Designing a minibinder for a YkgJ family cysteine cluster protein

A phenylalanine on a target helix stands out at this site, with several side chains of the starting binder gathered around it. The target is a YkgJ family cysteine cluster protein from Paraburkholderia, possibly just one domain of it, and the binder has 63 residues. Every structure and binding effect described here is computed, not measured.

Target sequence: MYSAIAWNAFKEANVNPPEFVCNGCGKCCTGGTDDLGVLLLPDDISRIADYLNLNPDEFVEKCCDSRPLPVSSKLEMRKLRMEGGRCIFLRTDNLCAIHDVKPLQCETGPFGMFWDGELRYECMRQISKESIQRAKAETVREFSIHFSRFRANQKPF

Starting binder: MSLKEILRMARDPDESDETLKAILSGLSLYEIIDLFALAVDDDDIDEEEAERVKKRIVRILSQ

Predicted starting complex, target first:
């Protein structure tokens, strides 16, 4: 629903601005490393599927891959599918087709995905160290909540 | 340092939060997620301890 112009309007309306604003460079949506992947929480899957007018199972089948976790063959997460080193939702104009409903990992930018102690993306260079740490902590907290349900023998999706 | 060694440190109440913060701050989101998976999937870690360890990690990273 929201464009970059709409997000700026939230900021101007004195709503707390997002700590991270994607500048549309496409760099974190592309790549060929084995570790590249946007991990999806169950709420991400439900929200994106609804946005695309798909049920969650259709969305997972068409748009996601499985990511087994290294410590258990029975634990896995979904991640967004990549094709030719590009996220399937990355358009040829470097805009995201699901920008209005981006996964939490994408909302907080590359802070947790590829953070190695250096600011390698232009969009990160104007963000305070405190804001980067807060975004990382908020993202980690949401994933922690997800894993609190594992012992209840519930699939996260 | 392996994720299993980091998990052992996070389980140890005598391990300082300062030491853990230095280590955890260098981990990617992907590595932290794997650490959570280790904690909840380990048969030697009960649900209460797994929750304490995850909460400790989140608290340290929030400082």
């Amino acid at each position: 629903m929201y464009s970059a112009i709409a997000w700026n309007a939230f900021k101007e309306a004195n709503v707390n601005p997002p700590e991270f604003v994607c500048n549309g460079c496409g760099k974190c949506c592309t790549g060929g490393t084995d570790d590249l992947g946007v991990l999806l929480l169950p709420d991400d899957i439900s929200r994106i599927a609804d946005y695309l007018n798909l049920n969650p199972d259709e969305f997972v089948e068409k748009c996601c891959d499985s990511r087994p976790l290294p410590v258990s063959s029975k634990l896995e997460m979904r991640k967004l599918r990549m094709e030719g080193g590009r996220c399937i939702f990355l358009r040829t104009d470097n805009l995201c087709a699901i920008h209005d409903v981006k996964p939490l990992q994408c909302e907080t930018g590359p802070f947790g995905m590829f953070w190695d102690g250096e600011l390698r993306y232009e969009c990160m260079r104007q963000i305070s160290k405190e804001s980067i740490q807060r975004a990382k902590a908020e993202t980690v907290r949401e994933f922690s909540i997800h894993f609190s349900r594992f012992r209840a023998n519930q699939k996260p999706f | 340092m392996s994720l299993k060694e980091i998990l052992r440190m996070a389980r140890d109440p005598d391990e300082s939060d300062e030491t853990l913060k230095a280590i955890l701050s260098g981990l990617s989101l992907y590595e932290i997620i794997d650490l959570f998976a280790l904690a909840v999937d380990d048969d030697d870690i009960d649900e209460e301890e797994a929750e304490r360890v995850k909460k400790r990690i989140v608290r340290i990273l929030s400082q």

That phenylalanine is F147. Binder helix 3 lies against it and the target loop around P70, while helix 4 runs alongside target R141 and S148. Each candidate is compared with the baseline, the best design so far.

1. I32→P, D34→S and A37→S alter helix 3, where I32 touches target V140, D34 touches P70, and A37 meets L69 and F147. Predicted affinity is far lower, with no reliable pose. Proline may break the helix, though the serines could share the blame.

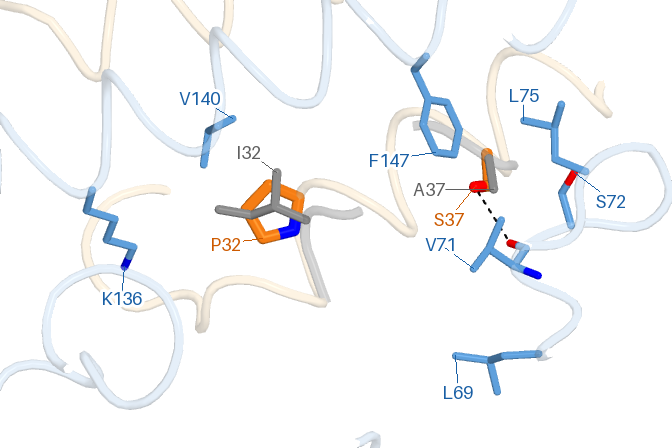
A37→S and I32→P near target L69, V140 and F147, with old side chains gray, new ones orange and target residues blue. Each close-up shows one of several predicted models, with close polar atoms joined by dashes; the description keeps to bonds found in a majority of the models.

2. D34→I replaces the aspartate resting on target P70. The change is predicted to be harmful, and the binder cannot be placed confidently. This spot may prefer a small polar group to a branched hydrocarbon.

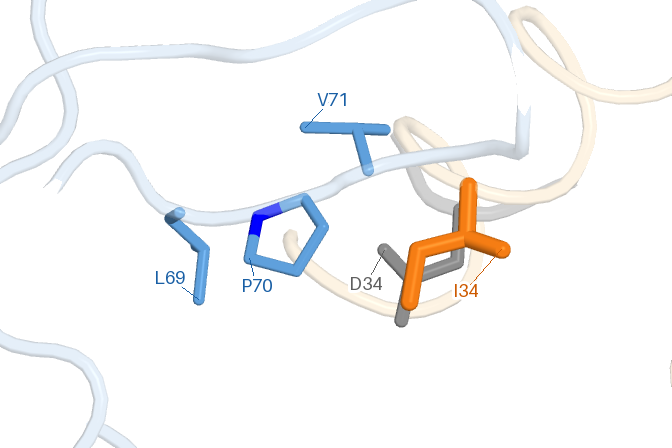
D34→I beside target L69, P70 and V71.

3. E47→L changes a helix 4 glutamate that only grazes target R151. Predicted affinity is higher, making this the new baseline. Leucine packs against R151, probably using the arginine's long aliphatic stem as a hydrophobic surface.

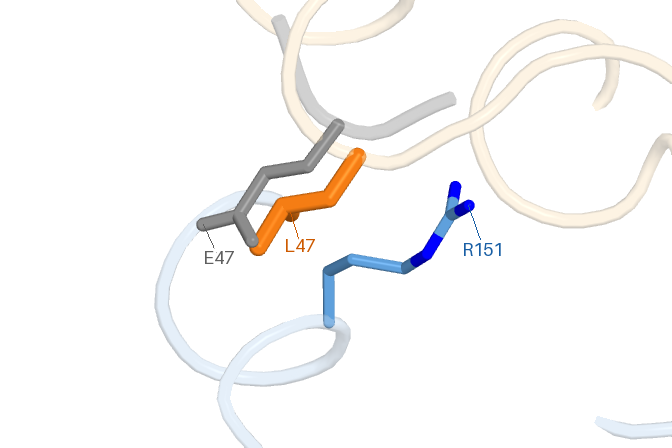
E47→L next to target R151.

4. Binder L24→M and A39→L replace residues in faint contact with target K136 and R151, respectively. The pair is predicted to be harmless but no help, and is not kept. M24 finds no steady partner, while the new leucine's backbone hydrogen-bonds to R151. Gains elsewhere may be offset by lost packing on F143 and F147.

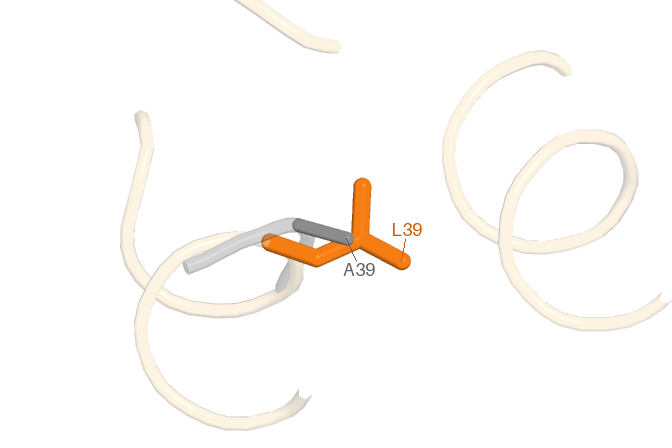
A39→L, with no target residue near enough to draw.

5. I33→A and F36→R affect helix 3 residues that both touch target F143 and F147, with F36 also reaching V140 and S144. This candidate is expected to be a much weaker binder and has no dependable pose. Removing bulk and adding charge probably spoils the hydrophobic center, though the two effects cannot be separated.

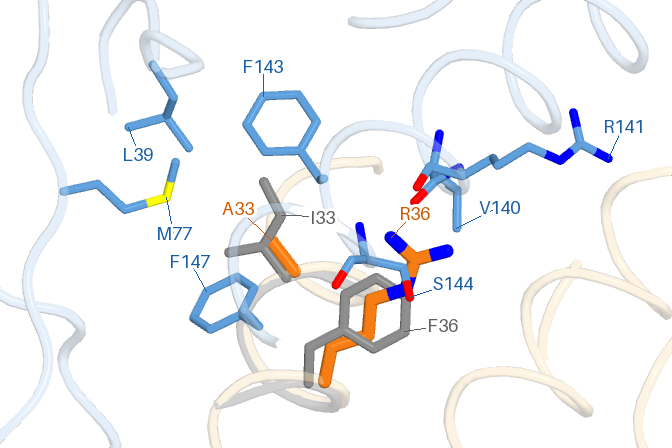
F36→R and I33→A laid onto the earlier pose, near target V140, F143 and F147.

6. D46→G changes a loop residue just before helix 4 that brushes target R151. It ranks higher and joins the baseline. The contact stays marginal and does not explain the gain; glycine may simply ease the turn.

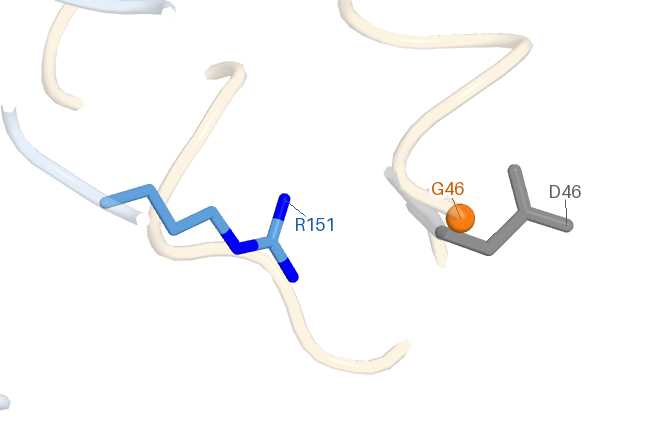
D46→G near target R151.

7. A37→G removes the methyl group that sits against target L69 and F147. Predicted affinity is lower. Glycine only skims those residues, V71 and L75, so it likely leaves a gap, and it is also a poorer helix former.

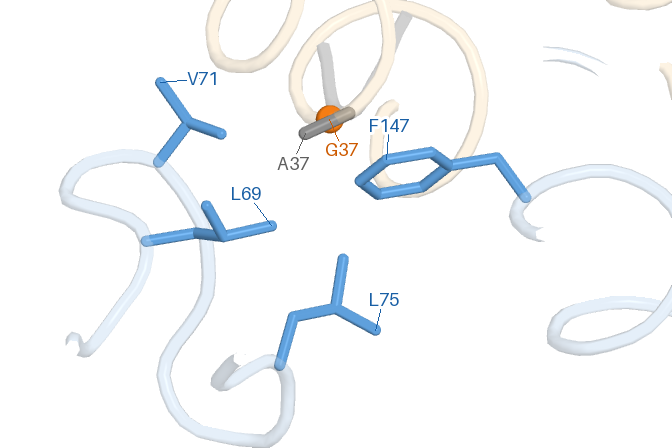
A37→G among target L69, V71, L75 and F147.

8. D34→E lengthens a side chain that, in the current baseline, packs on target P70 and forms a salt bridge with R67. The candidate is expected to be a weaker binder. Glutamate touches P70 and V71 but loses the bridge, and binder A37 slips off L69. Reach seems to matter as well as charge.

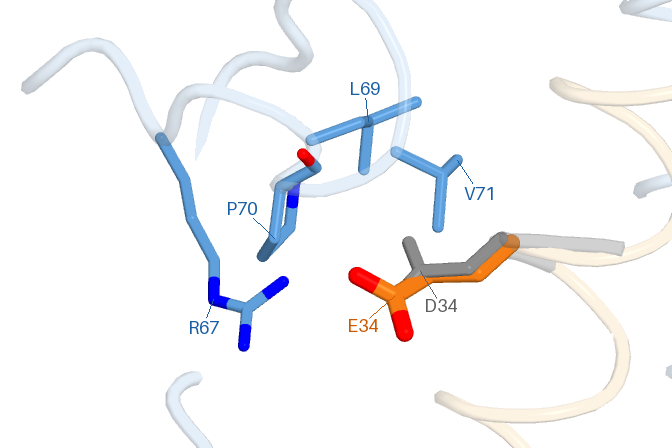
D34→E near target R67, P70 and V71.

9. I33→V and L38→I adjust helix 3, where I33 touches target L39, F143 and F147, and L38 touches V71. Together they are predicted to be helpful, and both are kept. Valine retains the same partners, while I38 moves over to P70. The fit may be snugger, but neither change is tested alone.

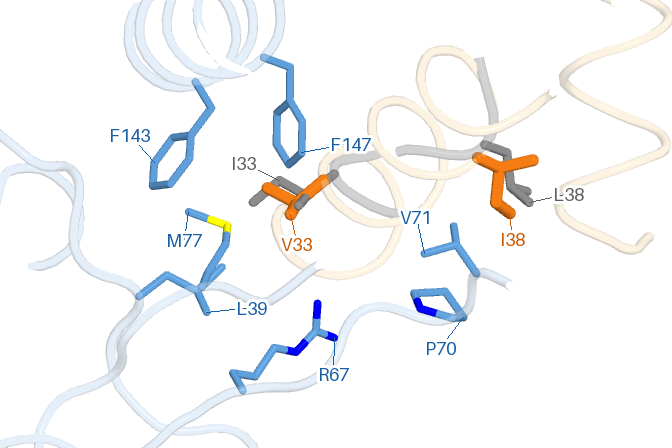
I33→V and L38→I with target L39, P70, V71, F143 and F147.

10. G26→R, L27→I and S62→R come together. G26 has no steady partner, the L27 backbone hydrogen-bonds to target K136, and S62 grazes A137. The candidate ranks far lower. The pose shifts, binder positions 25 and 27 both lose their bonds to K136, and R62 pairs with target D34 and D116, close to the like-charged R120. Disturbing the turn before helix 3 is a plausible cause.

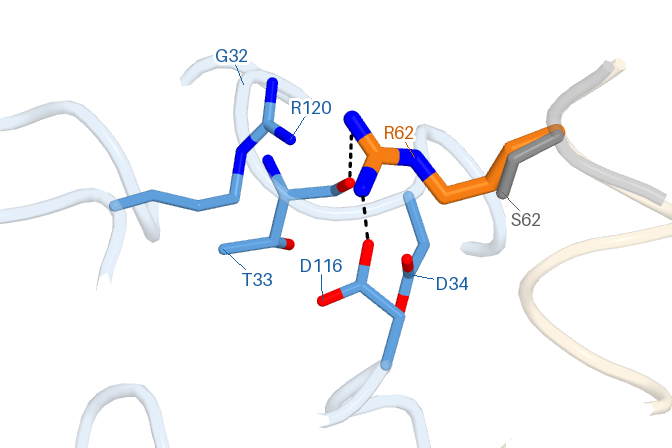
S62→R near target D34, D116 and R120, with the old binder laid onto the new pose.

11. A37→L, L47→W and V58→T replace residues packed on target L69 and F147, on R151, and on R141, respectively. Predicted affinity is much lower. All keep their partners and L37 adds L75, but binder S25 loses its backbone bond to K136. The larger side chains may nudge the binder out of position, though the contacts identify no single culprit.

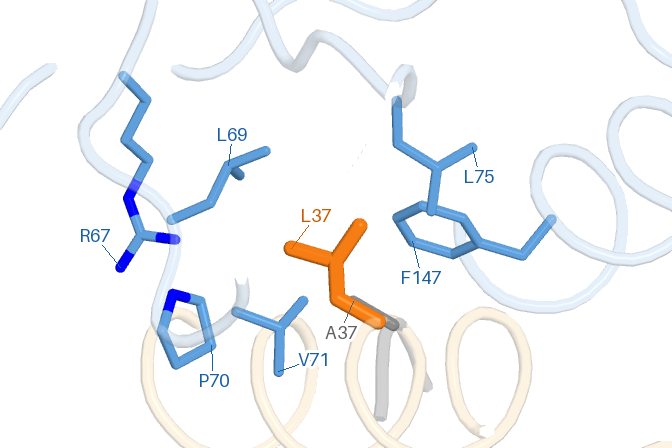
A37→L among target L69, L75 and F147.

12. A50→S, K54→L and S62→R all lie on helix 4. A50 and S62 lightly touch target R151 and A137, respectively, and K54 lies on F147 and S148. The result is expected to be a stronger binder and becomes the baseline. L54 adds packing on S144, and R62 packs on A137 and forms a salt bridge with E138, despite nearby R141. S50 remains peripheral, while binder L47 gains A152. These gains apparently outweigh lost hydrogen bonds from binder V40 and E51. R62 is evidently acceptable in this setting, unlike that of candidate 10.

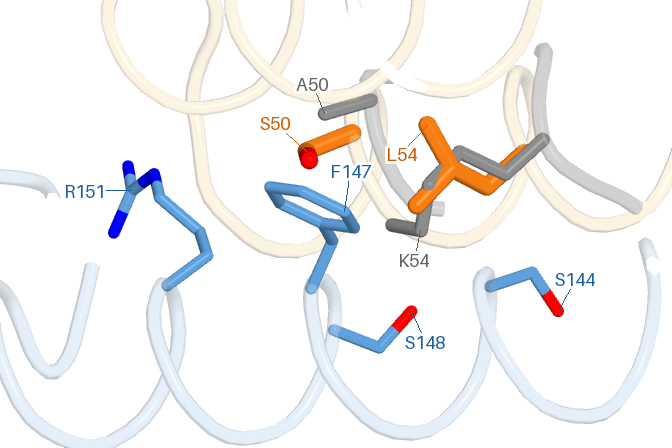
K54→L and A50→S along target S144, F147, S148 and R151.

13. A37→L, on its own, enlarges the alanine facing target L69 and F147. It is predicted to be very harmful, and no trustworthy pose emerges. Taken with the glycine result, this suggests room for a methyl group and little more.

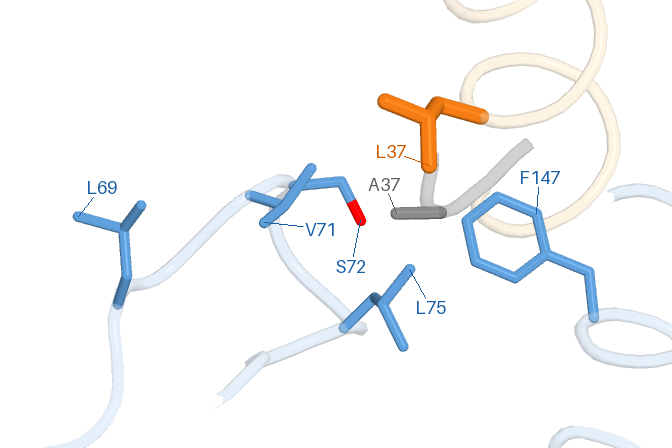
A37→L beside target L69, V71, L75 and F147.

14. L29→F changes a residue early in helix 3 that contacts target Q105, G112, T139 and F143. Predicted affinity is about the same, so leucine stays. The ring trades G112 for target L39 and V140, but binder S25, L54 and L61 each give up a contact, perhaps canceling any benefit.

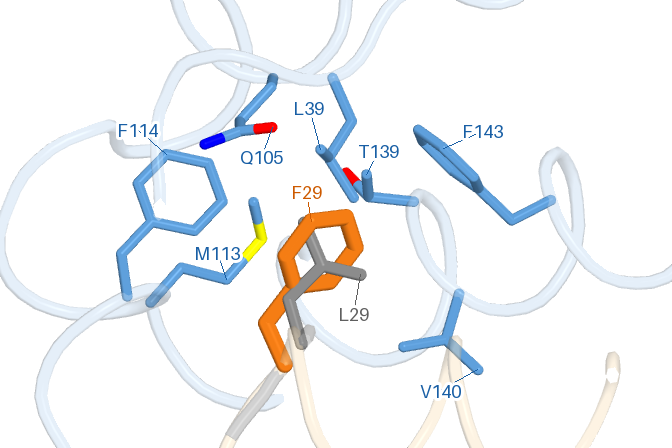
L29→F among target L39, Q105, T139, V140 and F143.

15. I45→V shortens a loop residue whose backbone bonds to target R151, and R62→H replaces the arginine that touches A137 and pairs with E138. The candidate ranks about level and is not adopted. V45 keeps the backbone bond, which needs no particular side chain. H62 packs on A137 and R141 and hydrogen-bonds to E138 and R141, plausibly making up for the salt bridge.

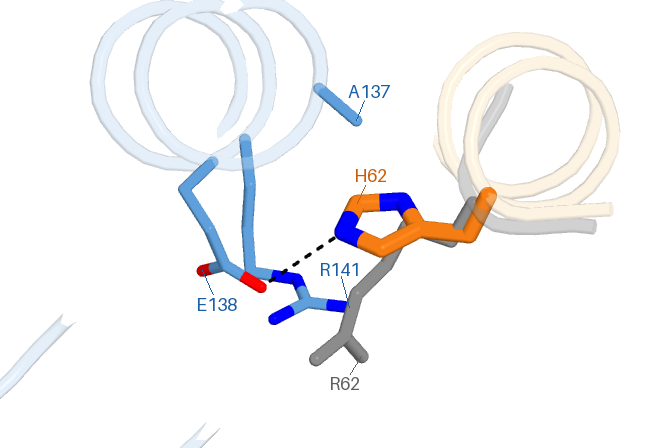
R62→H beside target A137, E138 and R141.

16. L61→F enlarges a helix 4 residue resting on target V140. The change is predicted to be harmless, without improving on the baseline. F61 adds packing on K136 and A137 and a backbone bond to Q133, while binder R62 leaves A137. Extra contact at this edge seems to buy little.

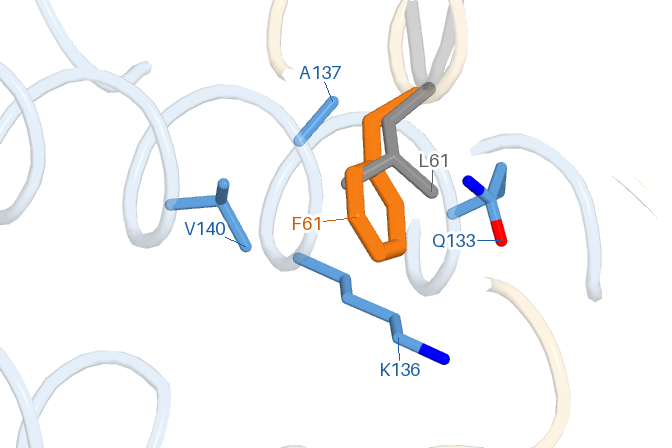
L61→F near target Q133, K136, A137 and V140.

17. S28→A, D34→E and R62→K replace a loop serine grazing target W115, the aspartate on R67 and P70, and the arginine on A137 and E138. Predicted affinity is lower. A28 remains marginal, both salt bridges disappear, and binder Y30 loses its hydrogen bonds to G37 and Q105. D34→E is a likely contributor, given its result alone.

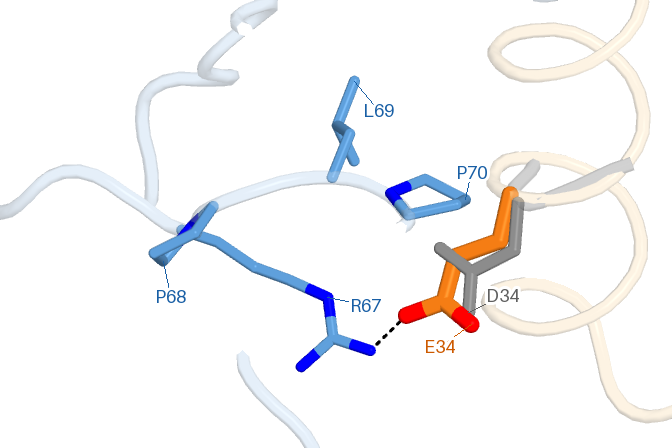
D34→E beside target R67 and P70.

18. I38→N, L47→E and L54→V alter hydrophobic contacts: I38 on target P70, L47 on R151, A152, P156 and F157, and L54 on S144, F147 and S148. This candidate is expected to be a far weaker binder. N38 hardly reaches P70, E47 keeps only R151, and V54 only S144. Binder F36 and A37 also lose aromatic partners, so a broad loss of packing is the likely reason.

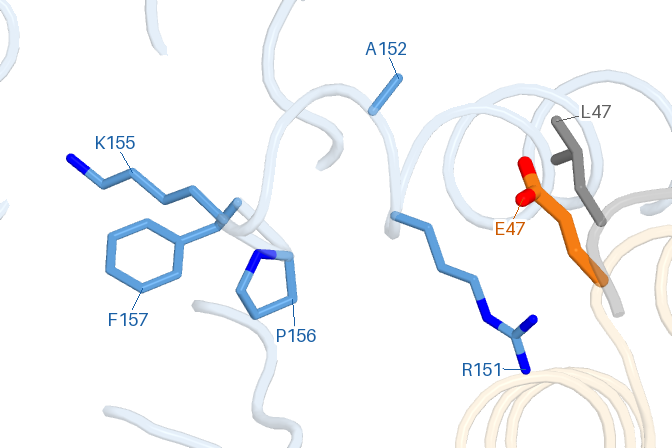
L47→E near target R151, A152, P156 and F157.

The best design is candidate 12, which carries I33→V, L38→I, D46→G, E47→L, A50→S, K54→L and S62→R. It ranks far higher than the start, and its interface is predicted with confidence.

Final binder: MSLKEILRMARDPDESDETLKAILSGLSLYEIVDLFAIAVDDDDIGLEESERVLKRIVRILRQ

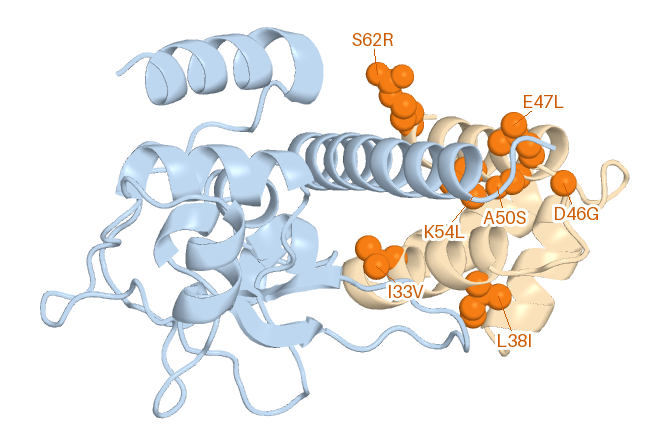
The final complex, with the target pale blue, the binder pale orange and side chains that differ from the start as orange spheres.

For this target, the predictions favor hydrophobic cover over V140, F143 and F147, supplied by binder L29, I32, V33, F36, V40 and L54. They favor alanine at 37, aspartate at 34 to meet target R67, and leucine at 47 against R151 and its neighbors. Binder I38 rests on P70, Y30 hydrogen-bonds to G37 and Q105, and the backbone at 25 and 27 holds K136. Positions 29, 61 and 62 appear more forgiving, and glycine suits the loop at 46.

The predictions disfavor glycine or leucine at 37, and glutamate or isoleucine at 34. On the less certain evidence of combined changes, also avoid proline in helix 3, charge at 36, altering the turn at 26 and 27, and making 38, 47 and 54 smaller or more polar.